# Nanobody design against a fluoroacetyl-CoA-specific thioesterase-like protein

The target is a fluoroacetyl-CoA-specific thioesterase-like domain-containing protein from a Rhodobiaceae bacterium.

Target sequence: MTSAPDTLIRDVTIDADRVVTFMGPDLRVYGTPFMLADAEMACRDLLLAHLGEGVDSVGVGVQLQHSGAAIEGDTVRVHTRLKSFDGRKADFQVEVFRGDALIGSVGHQRAAVPLDMLRKRVASLVPGKA

Starting nanobody, numbered sequentially: DVQLQESGGGSVQAGGSLTLSCTASGLKSRPNTMGWYRQAPGKERELIATISRGGTMMYKDSVQGRFIITRDNTGDNTKSTVTLQMNRLKPEDTAVYYCNTRDDIDNTHTWGQGTRVTVSS

In silico complex, binder last:
Amino acid sequence: MTSAPDTLIRDVTIDADRVVTFMGPDLRVYGTPFMLADAEMACRDLLLAHLGEGVDSVGVGVQLQHSGAAIEGDTVRVHTRLKSFDGRKADFQVEVFRGDALIGSVGHQRAAVPLDMLRKRVASLVPGKA
Amino acid sequence: DVQLQESGGGSVQAGGSLTLSCTASGLKSRPNTMGWYRQAPGKERELIATISRGGTMMYKDSVQGRFIITRDNTGDNTKSTVTLQMNRLKPEDTAVYYCNTRDDIDNTHTWGQGTRVTVSS
Repeated sequence: MTSAPDTLIRDVTIDADRVVTFMGPDLRVYGTPFMLADAEMACRDLLLAHLGEGVDSVGVGVQLQHSGAAIEGDTVRVHTRLKSFDGRKADFQVEVFRGDALIGSVGHQRAAVPLDMLRKRVASLVPGKA
Repeated sequence: DVQLQESGGGSVQAGGSLTLSCTASGLKSRPNTMGWYRQAPGKERELIATISRGGTMMYKDSVQGRFIITRDNTGDNTKSTVTLQMNRLKPEDTAVYYCNTRDDIDNTHTWGQGTRVTVSS
């Protein structure tokens, strides 16, 4: 680790693709899976700034507490902090706000992986390939 | 190859404003992200603001609300211009600002030559 932890801010508009539908049309709230997706993408994008050419990351752990609601048309603010990165493993804390209210907290771990190695590993999962 | 043309920068008093501009050419027709990093003397380069081709923005917390990044992809998937409007500048914003493009598929970065910004108290 050669620098202070980075904190990055992203605004996310809650669109129709980010609300749950399984409780009917009057309860279409920002879904937990979509909060996770937004947090993961913010963590990946932050980490890409620290990774070399041809290197990306994969998620390896998530700890999410969804503590407040948002609805379609809201903008939520995603605060993403890189807590540590040793060149292989990264640990993040994400806090999601609606205005001043904390509505979600996400701990997230990612592992740096050379893309050529990941492509070979994925190819080996395809039936009929070695 | 991606080519970057940077402009803007200079010296202002604290509280002032500056605009940086960067035009990238030779971009591949696939997802990419443009933005700025900065480096103060004796410090490591740090990410300041980025914007994807689709308009997704990310800001360092210390500049959120003061800096505004915008992107124009007019007509040609191989060319984009990004603009960083820097408002309410502080002495701690003094640095060399580097335009960056990132290919989102292979994490290839292209860097500008750097533009000096000096904020005096």

All structures and effects on binding here are computed predictions, not measurements.

1. The first variant changes the binder's Arg102 to Tyr, Asn107 to Met and Thr108 to Tyr, all in CDR3. Predicted binding is far weaker, so the starting design remains the parent. In the parent, Arg102 forms a salt bridge with Asp45 on a target helix, Asn107 hydrogen-bonds to the target backbone at Leu51, Gly52 and Val55, and Thr108 rests against target Glu53. The variant has no reliable placement. Losing the charge and the amide could both matter, but their effects cannot be separated.

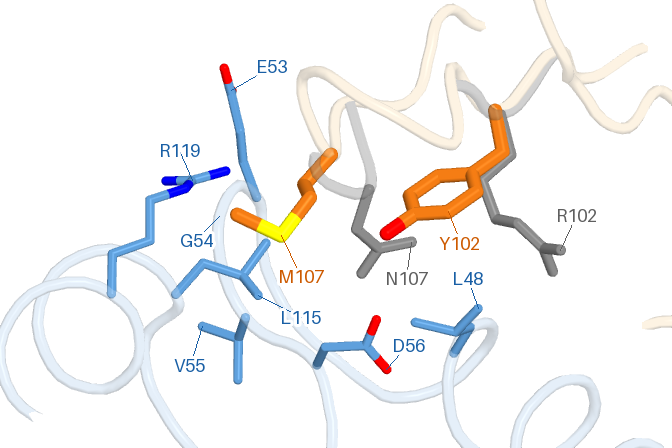
Asn107 to Met and Arg102 to Tyr, overlaid on the parent's pose near target Leu48 and Glu53 to Asp56, with old side chains gray, new ones orange and target residues blue. These views use one predicted model apiece and draw its polar contacts as dashes; the text goes by what most predictions agree on, which may be fewer bonds.

2. Changing Asp106 to Trp in CDR3 is computed to be strongly unfavorable. Trp keeps the main-chain hydrogen bond to target Gly54 and adds packing against target Arg119, while the binder's Asp104 loses its backbone hydrogen bond to target Arg44. The large ring may nudge the loop out of position, though these contacts hardly explain so large a drop.

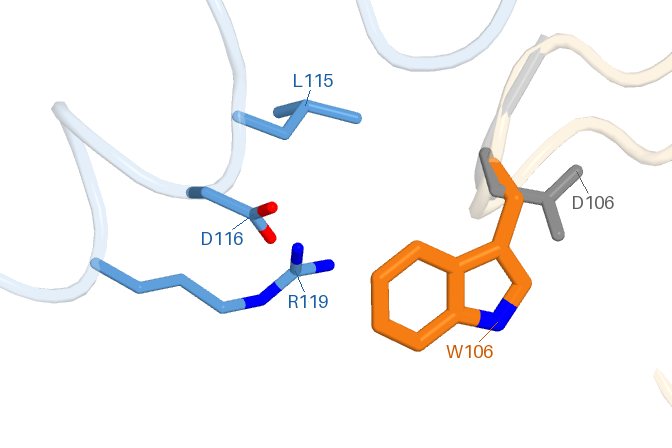
Asp106 to Trp, with target Leu115, Asp116 and Arg119.

3. With Asn107 changed to Val, predicted affinity increases, and this variant becomes the parent. Val gives up the amide's hydrogen bonds but packs against target Leu48, Asp56 and Leu115, and takes over from Asp106 the main-chain bond to target Gly54. The binder's Ile105 also gains a backbone hydrogen bond to target Arg119. A compact hydrophobic side chain plausibly suits the space beside the two leucines.

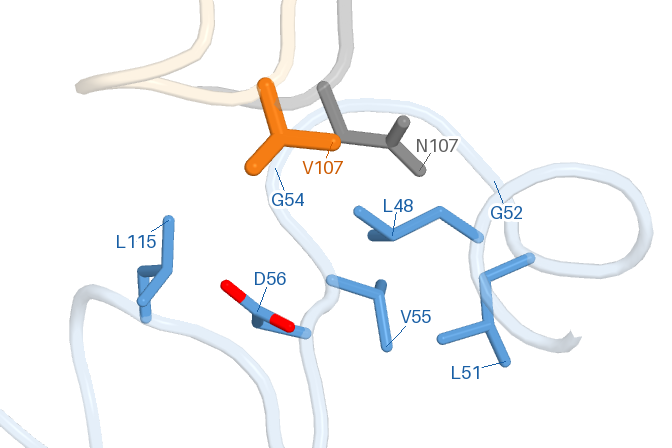
Asn107 to Val, with target Leu48, Gly54, Asp56 and Leu115.

4. Next come Tyr59 to Val in CDR2, and Arg102 to Phe, Asp106 to Leu and Val107 to His in CDR3. This variant is expected to be a much weaker binder, and it finds no convincing position on the target. Phe cannot replace the salt bridge to target Asp45, and His is larger and more polar than the Val beside target Leu48. Either could contribute, as could disturbing Tyr59, whose backbone pairs with target Ile9.

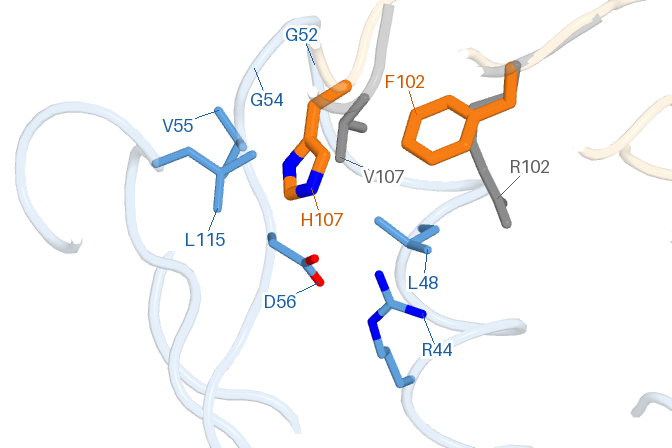
Val107 to His and Arg102 to Phe, overlaid on the parent's pose near target Arg44, Leu48 and Leu115.

5. The binder's Met57 goes to Leu, Asp106 to Tyr and Thr108 to Val. Predicted affinity decreases sharply. In the parent these residues only graze the target: Met57 near the strand at Ile9 and Arg10, Asp106 near Gly54, Leu115 and Arg119, and Thr108 near Glu53. With no dependable model of the new complex the cause is unclear, although Tyr106 recalls the aromatic in variant 2.

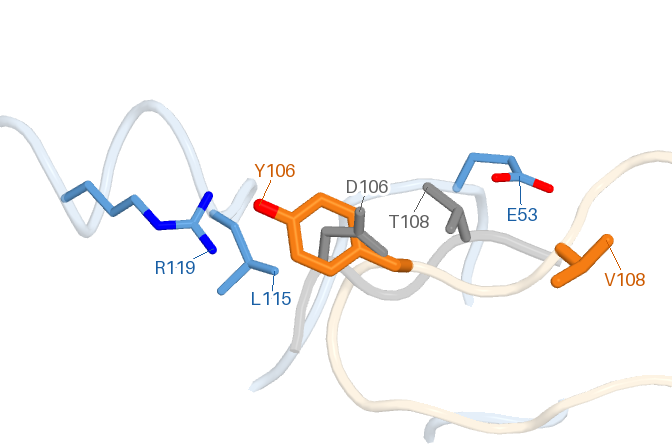
Asp106 to Tyr and Thr108 to Val, overlaid on the parent's pose near target Glu53, Leu115 and Arg119.

6. Tyr59 to Phe, on its own, makes predicted binding far weaker. The variant cannot be placed with confidence, although only a hydroxyl is removed. Tyr59 holds target Ile9 through a main-chain hydrogen bond that Phe could equally make, so the contacts do not explain this result.

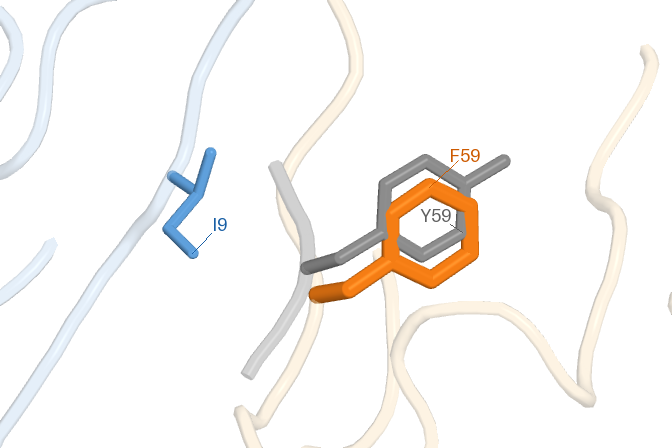
Tyr59 to Phe, with target Ile9.

7. The single change Thr108 to Trp is computed to be highly unfavorable. Thr only brushes Glu53 in the target loop, and with Trp the binding mode becomes uncertain. A bulky indole may be hard to accommodate beside this acidic residue.

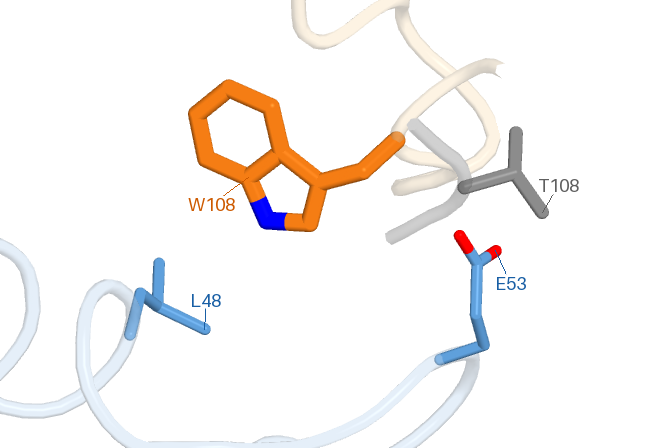
Thr108 to Trp, overlaid on the parent's pose near target Leu48 and Glu53.

8. This variant changes Arg102 to Gln, Asp104 to Trp, Val107 to Phe and His109 to Tyr. Predicted affinity falls steeply, and no trustworthy complex emerges. Gln lacks the charge that pairs with target Asp45, while Phe needs more room than Val between target Leu48 and Leu115. The parent's His109 also contacts target Glu53, and its Asp104 lies near target Arg44, so several parts of the CDR3 interface change at once.

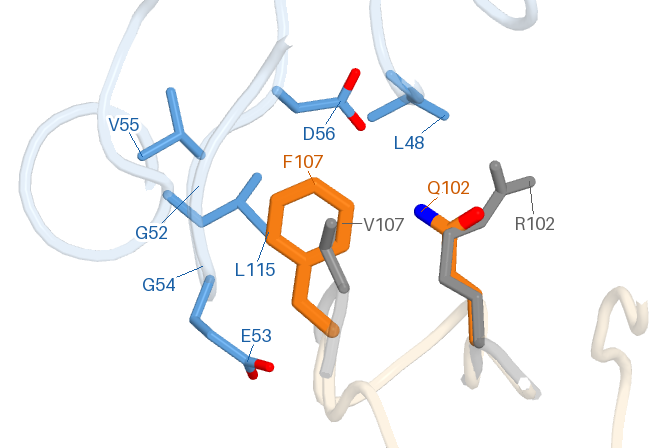
Val107 to Phe and Arg102 to Gln, overlaid on the parent's pose near target Leu48, Glu53 and Leu115.

9. Thr56 to Ser and Tyr59 to Phe are combined with Val107 back to Asn and Thr108 to Lys. The result is expected to be a stronger binder and becomes the parent. Ser56 hydrogen-bonds to target Arg10, where Thr only packed, and Phe59 keeps the main-chain bond to target Ile9. Asn107 bonds to the target backbone at Leu48, Leu51, Gly52 and Val55. Lys108 packs against target Glu53, where a positive charge should suit, though no salt bridge appears. The binder's Asp106 regains its bond to target Gly54 but now sits close to the like charge of Glu53. No single change can take the credit, and comparison with variant 6 shows that tolerance of Phe59 depends on the surrounding sequence.

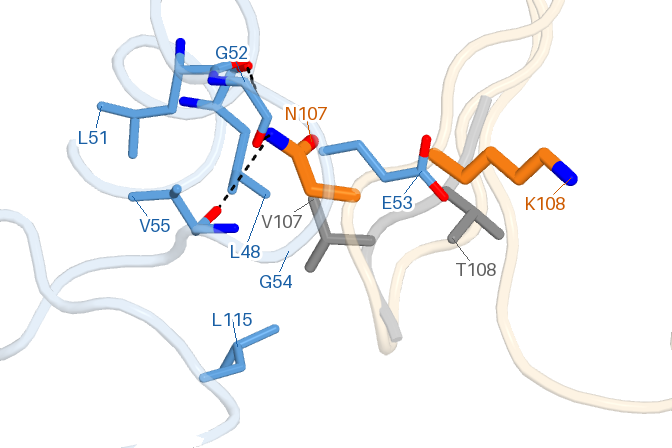
Val107 to Asn and Thr108 to Lys, with target Leu48 and Leu51 to Val55.

10. With Arg30 to Asp in CDR1, Met57 to Glu in CDR2 and Ile105 to Tyr in CDR3, predicted binding is much weaker. Position 30 makes no lasting contact either way. Tyr105 gains hydrogen bonds and packing with target Arg119, but the framework loses its hold: Tyr37 leaves target Ala49, and Asp61 leaves target Thr7. Glu57 brings a negative charge to a position that lay near target Asp11, which might disturb the pairing along that strand.

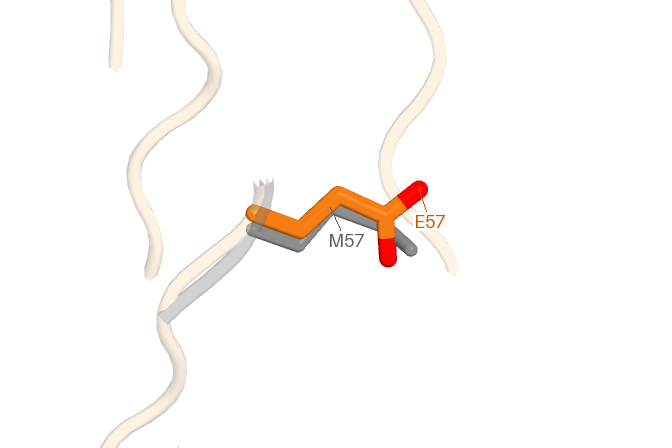
Met57 to Glu, with no target residue close enough to be drawn.

11. Changing Ser56 to Asn, Ile105 to Asp, Asn107 to Trp and Lys108 to Tyr is computed to be very unfavorable. The variant has no well-defined position. Trp cannot reproduce the hydrogen bonds from Asn107 to the target loop, and Tyr removes the positive charge beside target Glu53. Bulk at these neighboring positions is a likely problem, though the other changes may contribute.

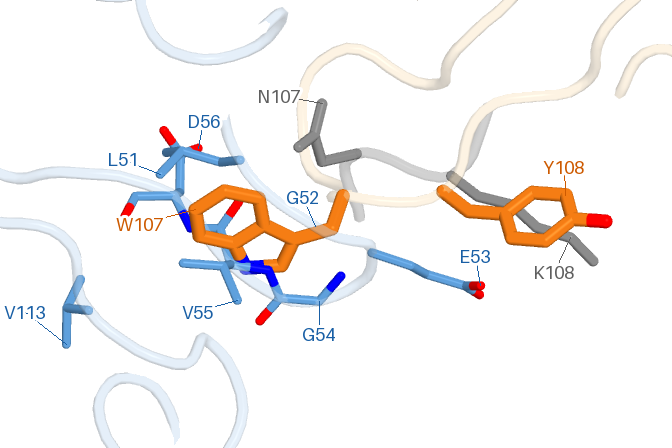
Asn107 to Trp and Lys108 to Tyr, overlaid on the parent's pose near target Leu51 to Asp56.

12. Arg30 to Asp and Ile105 to Tyr return, this time with Asp106 to Thr. Predicted affinity increases, and all three changes pass into the new parent. Asp30 stays clear of the target, and Tyr105, like Ile before it, only skims target Leu115. Thr106 keeps the main-chain bond to target Gly54 while removing the negative charge near target Glu53. That relief is a plausible source of the gain, although it is not tested alone. The result also casts suspicion on Glu57 in variant 10, which shares the other two changes.

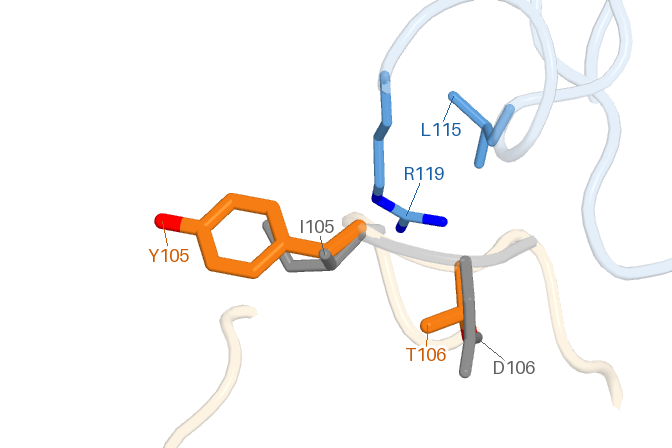
Asp106 to Thr and Ile105 to Tyr, with target Leu115 and Arg119.

13. The variant with Phe59 to Ser, Asp104 to Glu and Asn107 to Ser is expected to be a far weaker binder. Its placement is unreliable. Ser107 is probably too short to span the target backbone groups that Asn reaches. The parent's backbone hydrogen bonds from Phe59 to target Ile9 and from Asp104 to target Arg44 could survive in principle, but new side chains may alter the local shape.

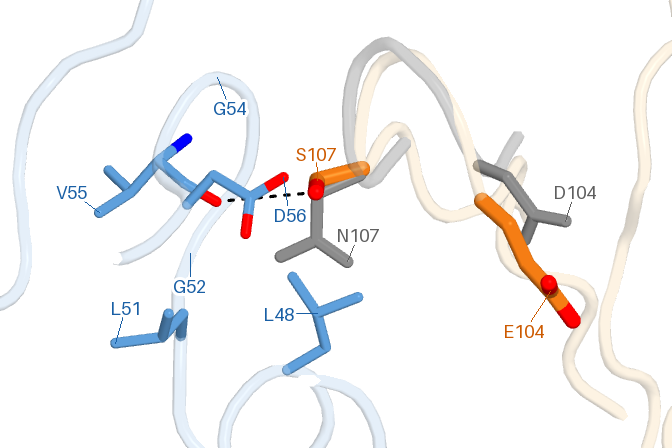
Asn107 to Ser and Asp104 to Glu, with target Leu48, Leu51, Gly52 and Val55.

14. When Ser56 becomes Tyr, Asp104 becomes Val and Tyr105 becomes Arg, predicted affinity decreases greatly. No credible complex is available to show why. Tyr56 puts a large ring where Ser bonds to target Arg10, Val104 removes an acid near target Arg44, and Arg105 adds positive charge in the neighborhood of target Arg119.

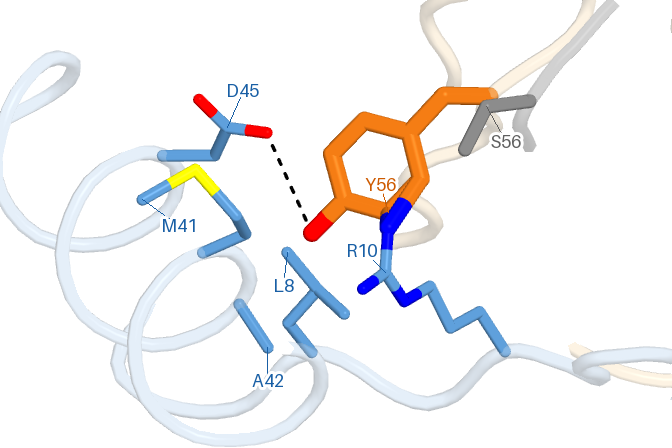
Ser56 to Tyr, with target Leu8, Arg10, Ala42 and Asp45.

15. Ser56 to Gly, Asp104 to Tyr and Asn107 to Thr together give far weaker predicted binding, again without a settled binding mode. Gly has no hydroxyl to offer target Arg10, and Tyr adds bulk near target Arg44. Thr107 lacks the amide of Asn, yet it resembles the Val of variant 3 in shape, so it need not be the culprit.

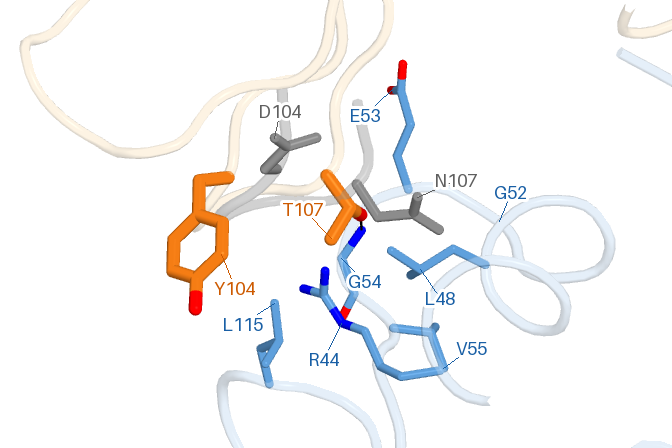
Asn107 to Thr and Asp104 to Tyr, overlaid on the parent's pose near target Arg44, Leu48 and Gly52.

16. Phe59 returns to Tyr, alongside Arg102 to His and Asn107 to His. The combination is computed to be strongly unfavorable. The nanobody sits differently, with the main chain of Tyr59 pairing with target Asp6 and Thr7 instead of Ile9. Neither histidine keeps a steady contact, so the salt bridge to target Asp45 and the bonds from position 107 to the target loop are gone. Losing these CDR3 anchors may let the binder slide along the strand.

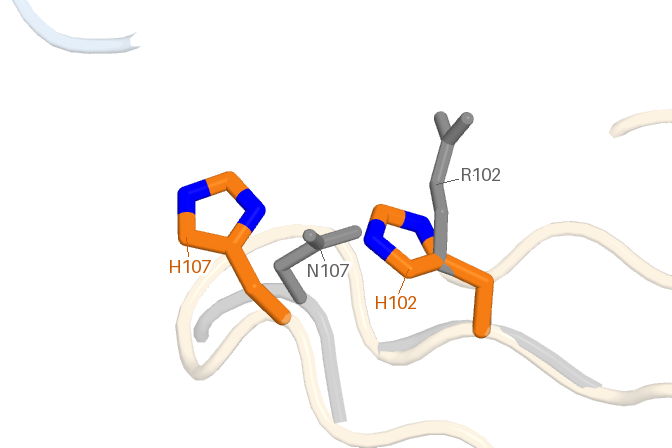
Asn107 to His and Arg102 to His, with the parent overlaid on the new pose and no target residue close enough to be drawn.

The best design is variant 12, which has a confidently modelled interface and is expected to be a much stronger binder than the start. It carries Arg30 to Asp, Thr56 to Ser, Tyr59 to Phe, Ile105 to Tyr, Asp106 to Thr and Thr108 to Lys.

Final sequence: DVQLQESGGGSVQAGGSLTLSCTASGLKSDPNTMGWYRQAPGKERELIATISRGGSMMFKDSVQGRFIITRDNTGDNTKSTVTLQMNRLKPEDTAVYYCNTRDDYTNKHTWGQGTRVTVSS

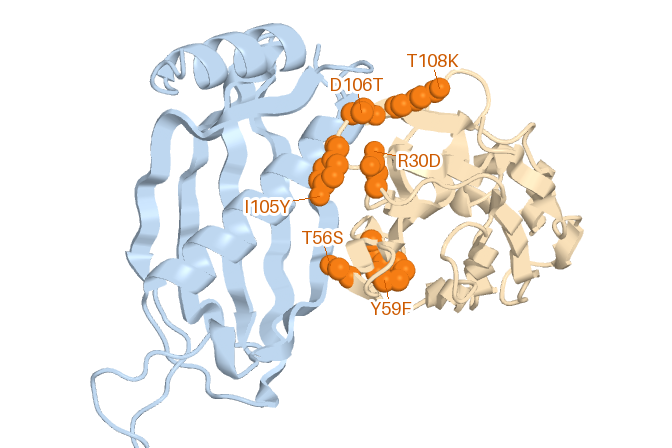
The whole final complex, with the target pale blue, the binder pale orange and the side chains that differ from the start as orange spheres.

The predictions favor a binder that holds the target's strand, helix and adjoining loop together. Along the strand, the binder's Phe59 and Asp61 pair by backbone with target Ile9 and Thr7, while the small, polar Ser56 bonds to target Arg10. The binder's Met58, never varied, packs across strand and helix. At the helix, the favored designs all keep Arg102 against target Asp45 and Asp104 near target Arg44, although neither is changed in isolation.

At the target loop, binder position 107 suits Asn for backbone hydrogen bonds or Val for compact packing. The best design flanks it with a small, neutral Thr106 and a positive Lys108 near target Glu53. The predictions argue against aromatics at binder positions 106 to 108, most directly Trp at 106 or 108, and more tentatively against acidic side chains at 57 and 106. Extra packing on target Arg119 appears not to compensate for losing contacts elsewhere.